# Editing a nanobody against a PepSY domain-containing protein

The target is a PepSY domain-containing protein from Alteromonadaceae, or possibly one domain of it. The site spans a helical surface and neighbouring loops.

Target sequence: MKIILRTLLLIAYIGQGAAIAHQDHNEITSETALGIANKFVQQLTFKDFGYEVGQLNESWKSLTEANFSVIEVLEKSFIVSAANSSTNTVIYFEIAKNGSVLSVNASK

Starting nanobody: QVQLQESGGGLVQAGGSLRLSCKASGITLSNYETTWYRQAPGKERELVALIDTSGSTYTVDSVKGRFTISRDNVQNTVYLEMNNLKPEDTAVYYCNAFSARTGEDYWGQGTQVTVSS

The two are predicted to dock like this:
Amino acid sequence: MKIILRTLLLIAYIGQGAAIAHQDHNEITSETALGIANKFVQQLTFKDFGYEVGQLNESWKSLTEANFSVIEVLEKSFIVSAANSSTNTVIYFEIAKNGSVLSVNASK
Amino acid sequence: QVQLQESGGGLVQAGGSLRLSCKASGITLSNYETTWYRQAPGKERELVALIDTSGSTYTVDSVKGRFTISRDNVQNTVYLEMNNLKPEDTAVYYCNAFSARTGEDYWGQGTQVTVSS
Repeated sequence: MKIILRTLLLIAYIGQGAAIAHQDHNEITSETALGIANKFVQQLTFKDFGYEVGQLNESWKSLTEANFSVIEVLEKSFIVSAANSSTNTVIYFEIAKNGSVLSVNASK
Repeated sequence: QVQLQESGGGLVQAGGSLRLSCKASGITLSNYETTWYRQAPGKERELVALIDTSGSTYTVDSVKGRFTISRDNVQNTVYLEMNNLKPEDTAVYYCNAFSARTGEDYWGQGTQVTVSS
């Protein structure tokens, strides 16, 4: 029996993914990657988490779902842009297929 | 198996107080950014308060001075003390434990808070 994530889609394990005869690989969707980026922008306004961008200023608190886009899907990750229209700046998240936030940068 | 279990919600009169609890099993909360979120009907889920791994706390302006987040490492529980409650605070409150480094992202099922005027 493989690792079971009770809060994750154990039901979704059945009949999804690429033709695997056993336990599903734990990959997030593009929609989940957008959600992680949206959540983490808010957390970044409260403190520095050690990413390139450091702590984000107050203007980033006003972002909504419309400000986030998946701009690239790579083999192992998603590139998600977060656009701050009040300052005309964009930051870029690289989010691994397991949900880990690999980087948050001012440029791709 | 990881679980976050919220409790302490309920119906309260405006001006009243509640204390929400988020008890974790299967993880140690002090290793995660632990956050209370809330979602009112027809609105997006919004961050209310965060306690980081060092124990530093952060709250949004709309509840500053009224809500306090804290963590008890012995009980592996994060609290949200809510004072001077207003009808605008009516929402389902969710506990989230998140680690950007590992990608772990755990959510509780939520607890309803209803503030009557």

On the target, the helical residues of the site include I36, K39, F40, Q43 and F46, while loops supply K47, F49, Y51 and the stretch from N98 to V101. All structures and binding outcomes described here are computed, not measured. Each design is built on and compared with the baseline, the best design so far. Edits always refer to binder positions.

## E33Q

Binder E33, in CDR1, forms a salt bridge with target K47 and rests against target F49. Grafting E33Q onto the baseline greatly loosens its predicted grip. The variant has no reliable pose. Glutamine is about the size of glutamate, so the lost negative charge is a plausible cause. The edit is dropped.

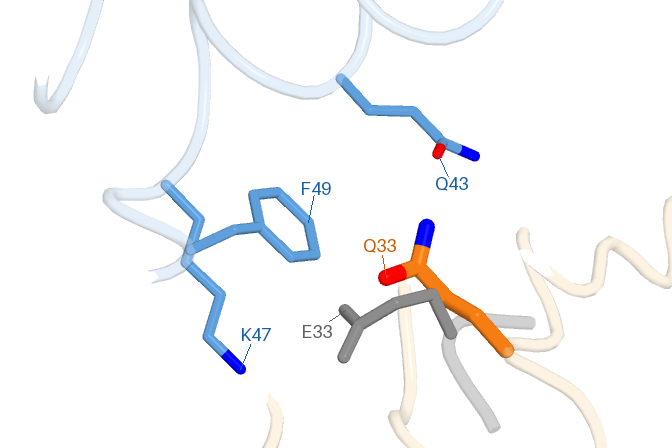
E33Q, with the old side chain in gray, the new one in orange and target Q43, K47 and F49 in blue. These views use one predicted model apiece and draw its polar contacts as dashes; a bond that most other predictions lack is treated as absent in the text.

## G103H

Binder G103, in CDR3, grazes target N98, G99 and S100. In the G103H variant, the predicted interaction is much weaker, and glycine stays. The binder cannot be placed with confidence. Histidine may crowd the target loop, or CDR3 may need glycine's backbone freedom.

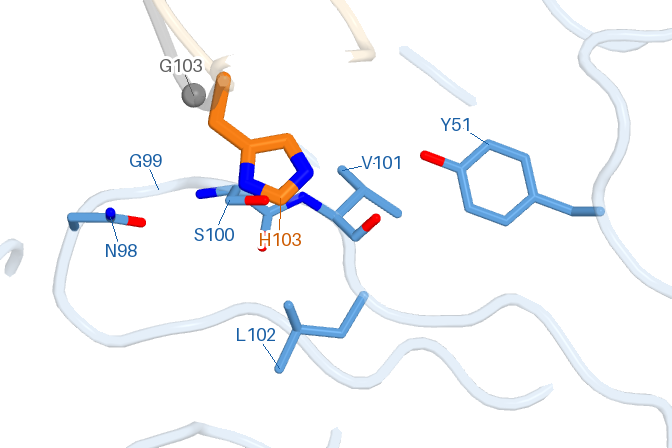
G103H overlaid on the baseline pose, with target Y51 and N98 to L102.

## Y58F+Y106F

Binder Y58, in CDR2, lies against target F46 and K47, while binder Y106, in CDR3, only brushes target T7. With Y58F+Y106F, the nanobody is predicted to bind far more loosely, and neither edit is kept. No dependable pose emerges. Each edit removes a hydroxyl, and this design cannot separate their effects.

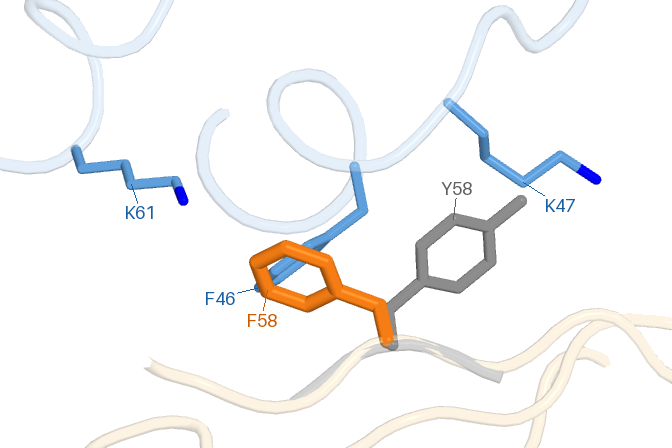
Y58F overlaid on the baseline pose, with target F46, K47 and K61.

## D52L

Binder D52, in CDR2, sits against target K47 and forms a salt bridge with it. Applied to the baseline, D52L strongly disfavors predicted binding and is discarded. The resulting pose is uncertain. Leucine cannot pair with a charged amine, so it probably leaves the lysine less well compensated.

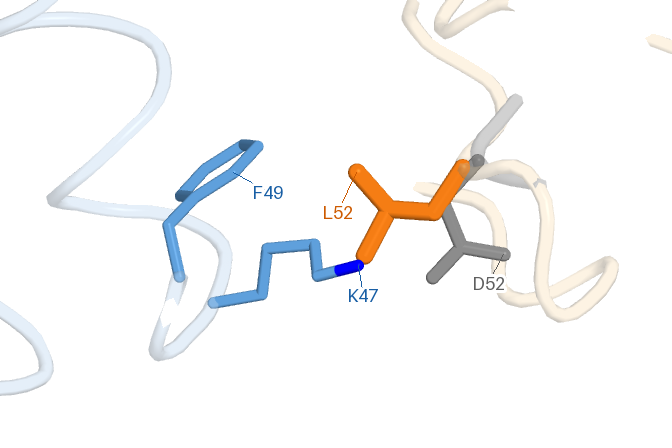
D52L overlaid on the baseline pose, with target K47 and F49.

## T59I

Binder T59, in CDR2, has only glancing contact with target F46. Grafting T59I onto the baseline improves its predicted grip, and this design becomes the baseline.

Isoleucine touches target F46 just as lightly. Elsewhere, binder E33 loses its salt bridge to target K47, and binder A100 loses its backbone hydrogen bond to target S100. These contacts do not explain the gain.

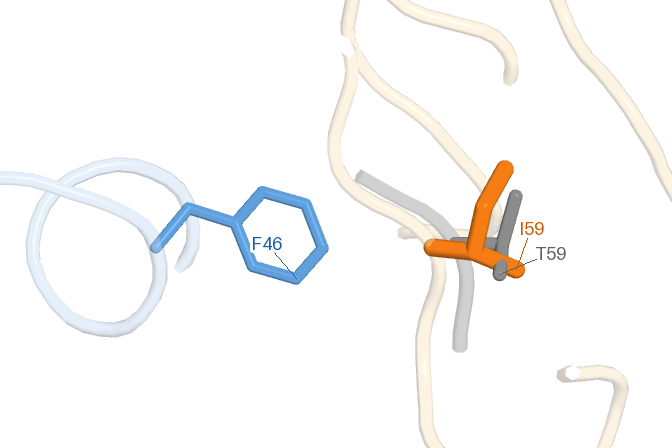
T59I, with target F46.

## F98P+D105F

In CDR3, binder F98 covers target I36, K39 and F40, and binder D105 forms a salt bridge with that same lysine. In the F98P+D105F variant, the modelled interaction is greatly weakened, so both edits are dropped. There is no trustworthy pose. The lost aromatic ring, proline's backbone constraint and the lost charge could each contribute.

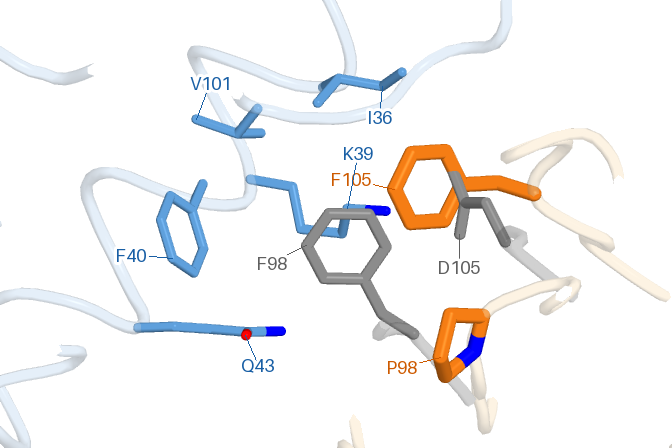
F98P+D105F overlaid on the baseline pose, with target I36, K39, F40, Q43 and V101.

## L50W+A100S

Binder L50, in CDR2, contacts target Q43 and F46. Binder A100, in CDR3, nestles against target F40 and V101 and shares a backbone-to-backbone hydrogen bond with the valine. With L50W+A100S, the nanobody is predicted to bind more tightly, and both edits join T59I in the baseline.

Binder W50 now spans target Q43, K47 and F49. Binder S100 keeps the alanine's contacts and adds a hydrogen bond to target Y51. The pose shifts, costing binder Y37 a hydrogen bond to target Q43, and binder L47 and V60 their packing against target Q42 and F46, respectively. The broad indole, the new hydroxyl or both may outweigh these losses.

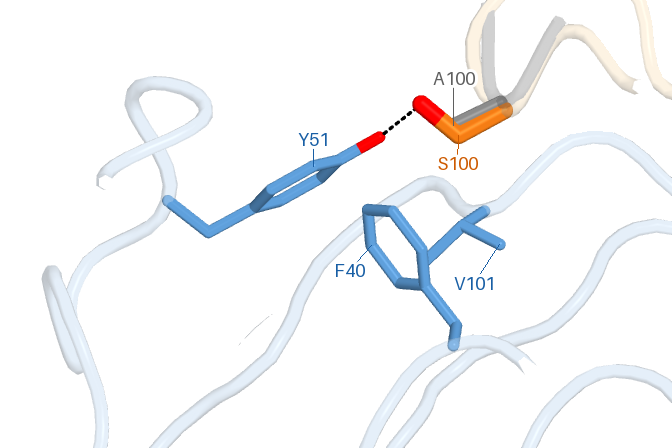
A100S, with target F40, Y51 and V101.

## F98Q

Binder F98 still lies across target I36, K39 and F40. Applied to the baseline, F98Q strongly disfavors computed binding and is not kept. The pose moves, and glutamine only skims target K39, F40 and Q43. A polar amide is probably a poor substitute for a ring on this largely hydrophobic patch.

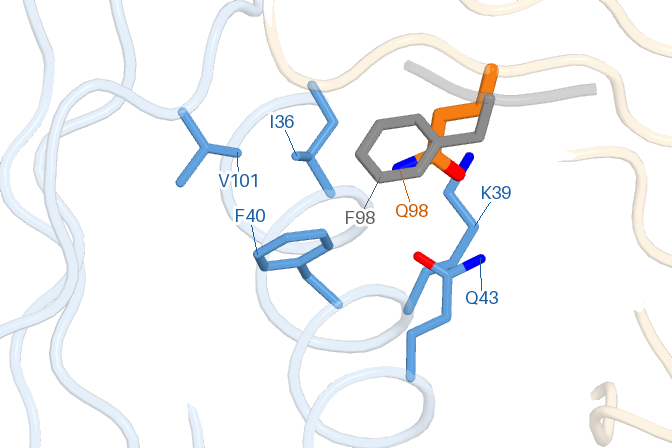
F98Q, with target I36, K39, F40, Q43 and V101.

## T35S+Y58F

Binder T35, in CDR1, hydrogen-bonds to target Q43, and binder Y58 leans on target F46 and K47. Grafting T35S+Y58F onto the baseline loosens its predicted grip by a large margin, and the pair is discarded.

In a shifted pose, binder S35 has no steady contact and binder F58 retains only target F46. Binder Y37 loses its packing against target K39, and binder E44 loses both packing against target T64 and a hydrogen bond to the backbone of target E65. Binder R101 gains a backbone hydrogen bond to target S100. Either edit could be unseating the interface.

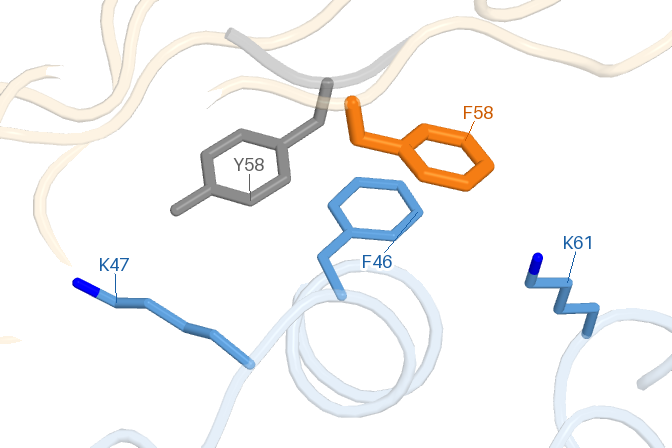
Y58F, with target F46, K47 and K61.

## E33L+T102N

In the current baseline, binder E33 again forms a salt bridge with target K47 and touches target F49. Binder T102, in CDR3, scarcely reaches target N98 and S100. In the E33L+T102N variant, the predicted interaction is much weaker, and neither edit carries forward. No reliable pose results. Losing the acid is a likely cause, as with E33Q, although T102N may contribute.

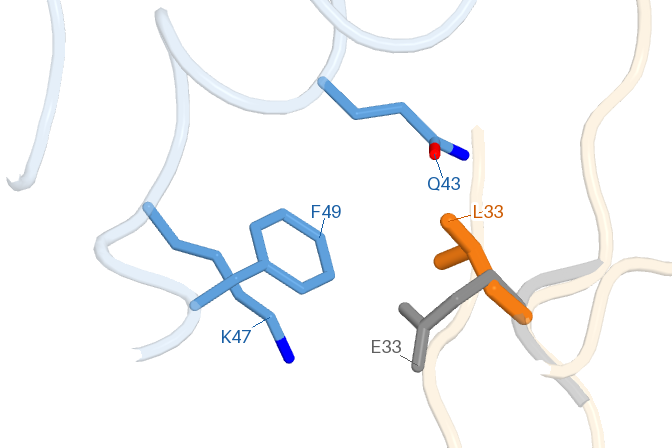
E33L overlaid on the baseline pose, with target Q43, K47 and F49.

## I59L+G103Y

Binder I59 brushes target F46, and binder G103 skirts target N98, G99 and S100. With I59L+G103Y, the nanobody is expected to bind far more loosely, so the baseline stands. Its placement becomes uncertain. A ring replacing glycine recalls G103H and may again be too bulky, but I59L cannot be excluded.

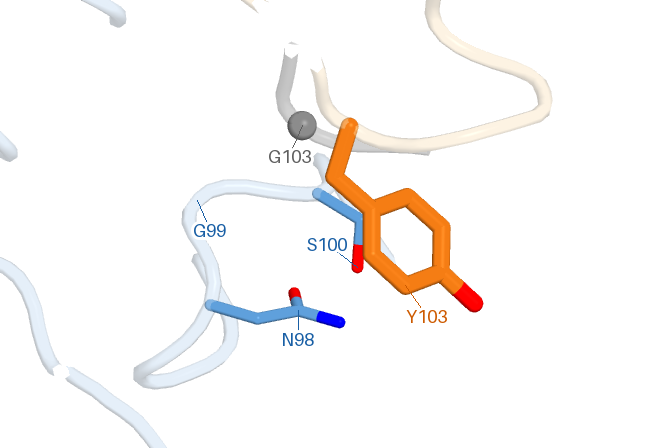
G103Y overlaid on the baseline pose, with target N98, G99 and S100.

## Y58A

Binder Y58 rests on target F46 and K47. Applied to the baseline, Y58A strongly disfavors predicted binding and is dropped. The pose shifts, and alanine contacts only target F46. Binder D61 no longer sits close to the like-charged target E58, but any relief is apparently too small to offset the lost tyrosine.

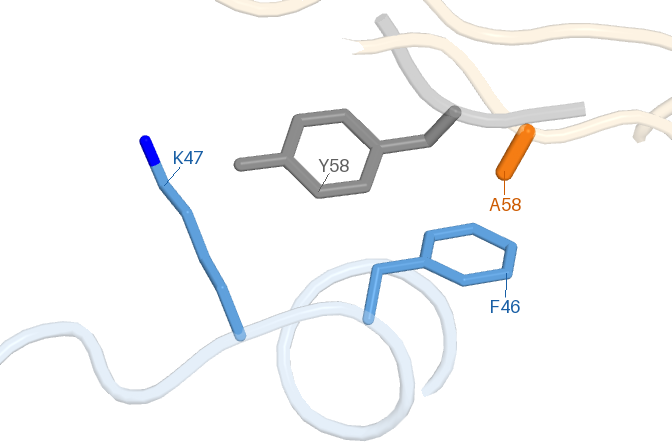
Y58A, with target F46 and K47.

## I59Q

Binder I59 makes only marginal contact with target F46. Grafting I59Q onto the baseline greatly loosens its modelled grip, and isoleucine stays. There is no dependable pose, and the contacts offer no explanation. Threonine and isoleucine both branch at the beta carbon, unlike glutamine, and may better support the strand that carries binder Y58.

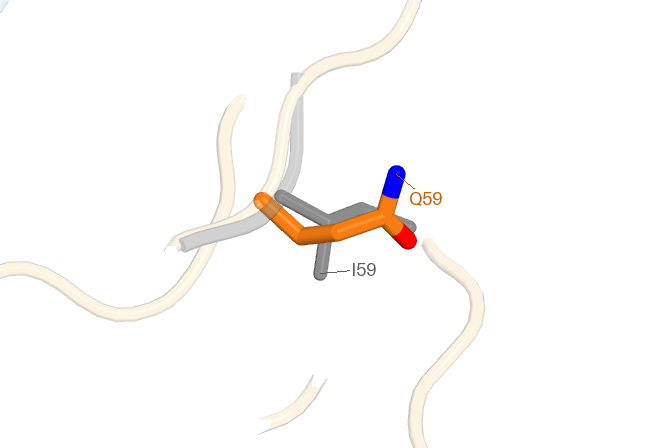
I59Q overlaid on the baseline pose, with no target residue near enough to draw.

## D52W+I59L

Binder D52 pairs its charge with target K47, while binder I59 grazes target F46. In the D52W+I59L variant, the computed interaction is greatly weakened, and both edits are discarded. The binder cannot be placed reliably. Losing the salt bridge would fit the D52L result, though tryptophan's bulk or I59L may also matter.

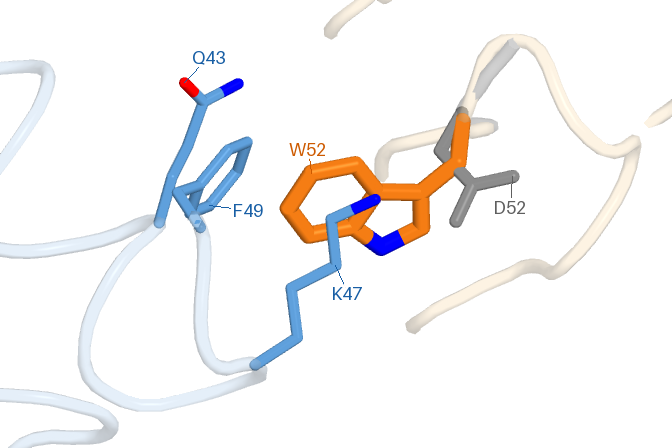
D52W overlaid on the baseline pose, with target Q43, K47 and F49.

## W50L+Y58L

Binder W50 covers target Q43, K47 and F49, and binder Y58 meets target F46 and K47. With W50L+Y58L, the nanobody is predicted to bind far more loosely, so both aromatic residues remain. The pose is uncertain. Two leucines probably enclose target K47 less well than the rings do, but neither edit's share can be isolated.

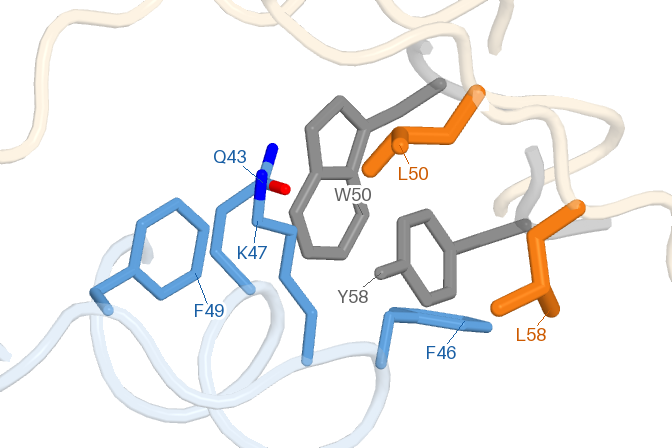
W50L+Y58L, with target Q43, F46, K47 and F49.

## Y58W+R101Y

Binder Y58 contacts target F46 and K47, while binder R101, in CDR3, lightly touches target Y51 and S100. Applied to the baseline, Y58W+R101Y strongly disfavors predicted binding and is not kept. No trustworthy pose emerges. Tryptophan may fit poorly in the tyrosine's place, or replacing arginine may disturb CDR3.

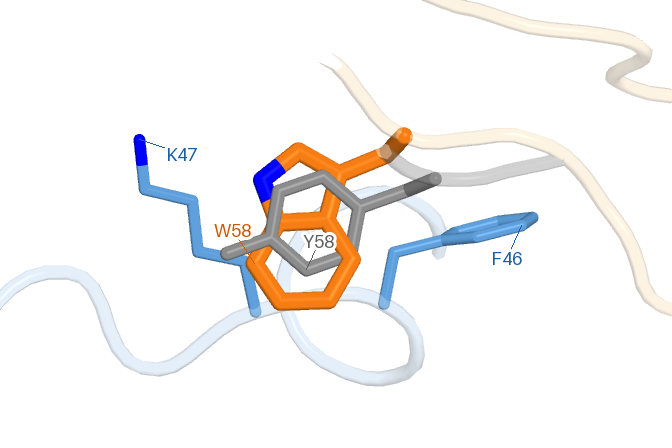
Y58W, with target F46 and K47.

## Y58F

This edit removes only the hydroxyl of binder Y58, the residue lying against target F46 and K47. Grafting Y58F alone onto the baseline greatly loosens its predicted grip, and tyrosine stays. The variant has no reliable pose. The hydroxyl therefore appears to matter, although the contacts show no hydrogen bond to the target that would explain why. Y58F could also account for the losses in both earlier pairs containing it, without clearing its partners.

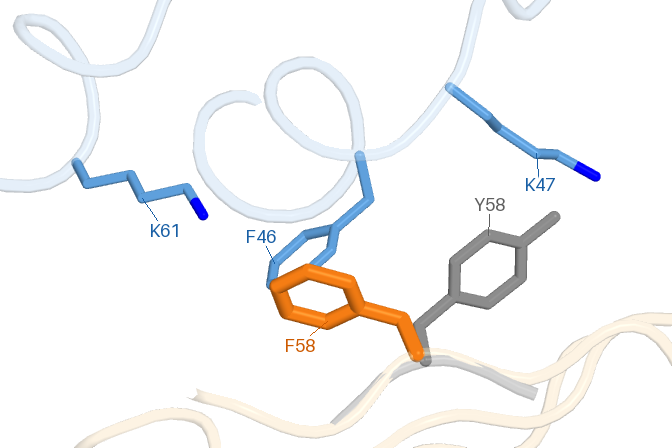
Y58F overlaid on the baseline pose, with target F46, K47 and K61.

## The resulting design

The best design carries L50W+T59I+A100S and is predicted to bind far better than the starting nanobody, with a confidently modelled interface.

Final sequence: QVQLQESGGGLVQAGGSLRLSCKASGITLSNYETTWYRQAPGKERELVAWIDTSGSTYIVDSVKGRFTISRDNVQNTVYLEMNNLKPEDTAVYYCNAFSSRTGEDYWGQGTQVTVSS

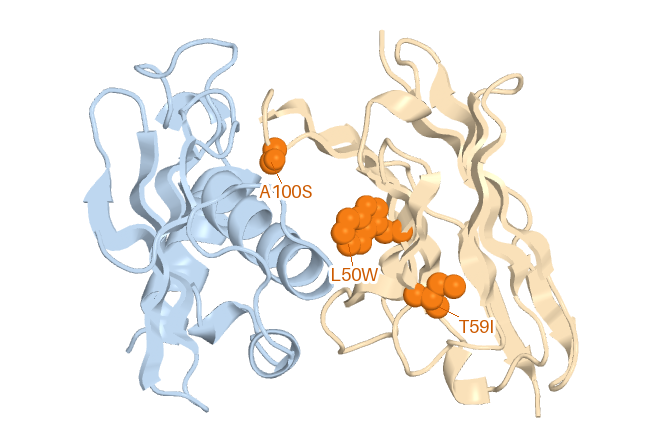
The final complex, with the target in pale blue, the binder in pale orange and the L50W+T59I+A100S side chains as orange spheres.

## What the target wants from a binder

The predictions favor surrounding target K47 with acids and aromatic rings. Binder E33 and D52 supply salt bridges, while binder W50 and Y58 lie against the lysine and reach target F49 and F46, respectively. Binder position 58 favors tyrosine specifically, since even phenylalanine fares far worse.

Along the helix, the favored design places a hydrophobic ring, binder F98, over target I36, K39 and F40. Binder D105 and Y37 also engage target K39, and binder T35 hydrogen-bonds to target Q43, though none of these three binder residues is tested alone. A small residue at binder position 100 pairs its backbone with target V101, and serine also reaches target Y51. Its predicted benefit is seen only together with L50W.

At the margins, the predictions favor isoleucine at binder position 59 and glycine at 103, despite their faint contacts. They disfavor neutralizing the acids around target K47, replacing binder Y58 or F98, putting glutamine at binder position 59 and adding a bulky ring at binder position 103.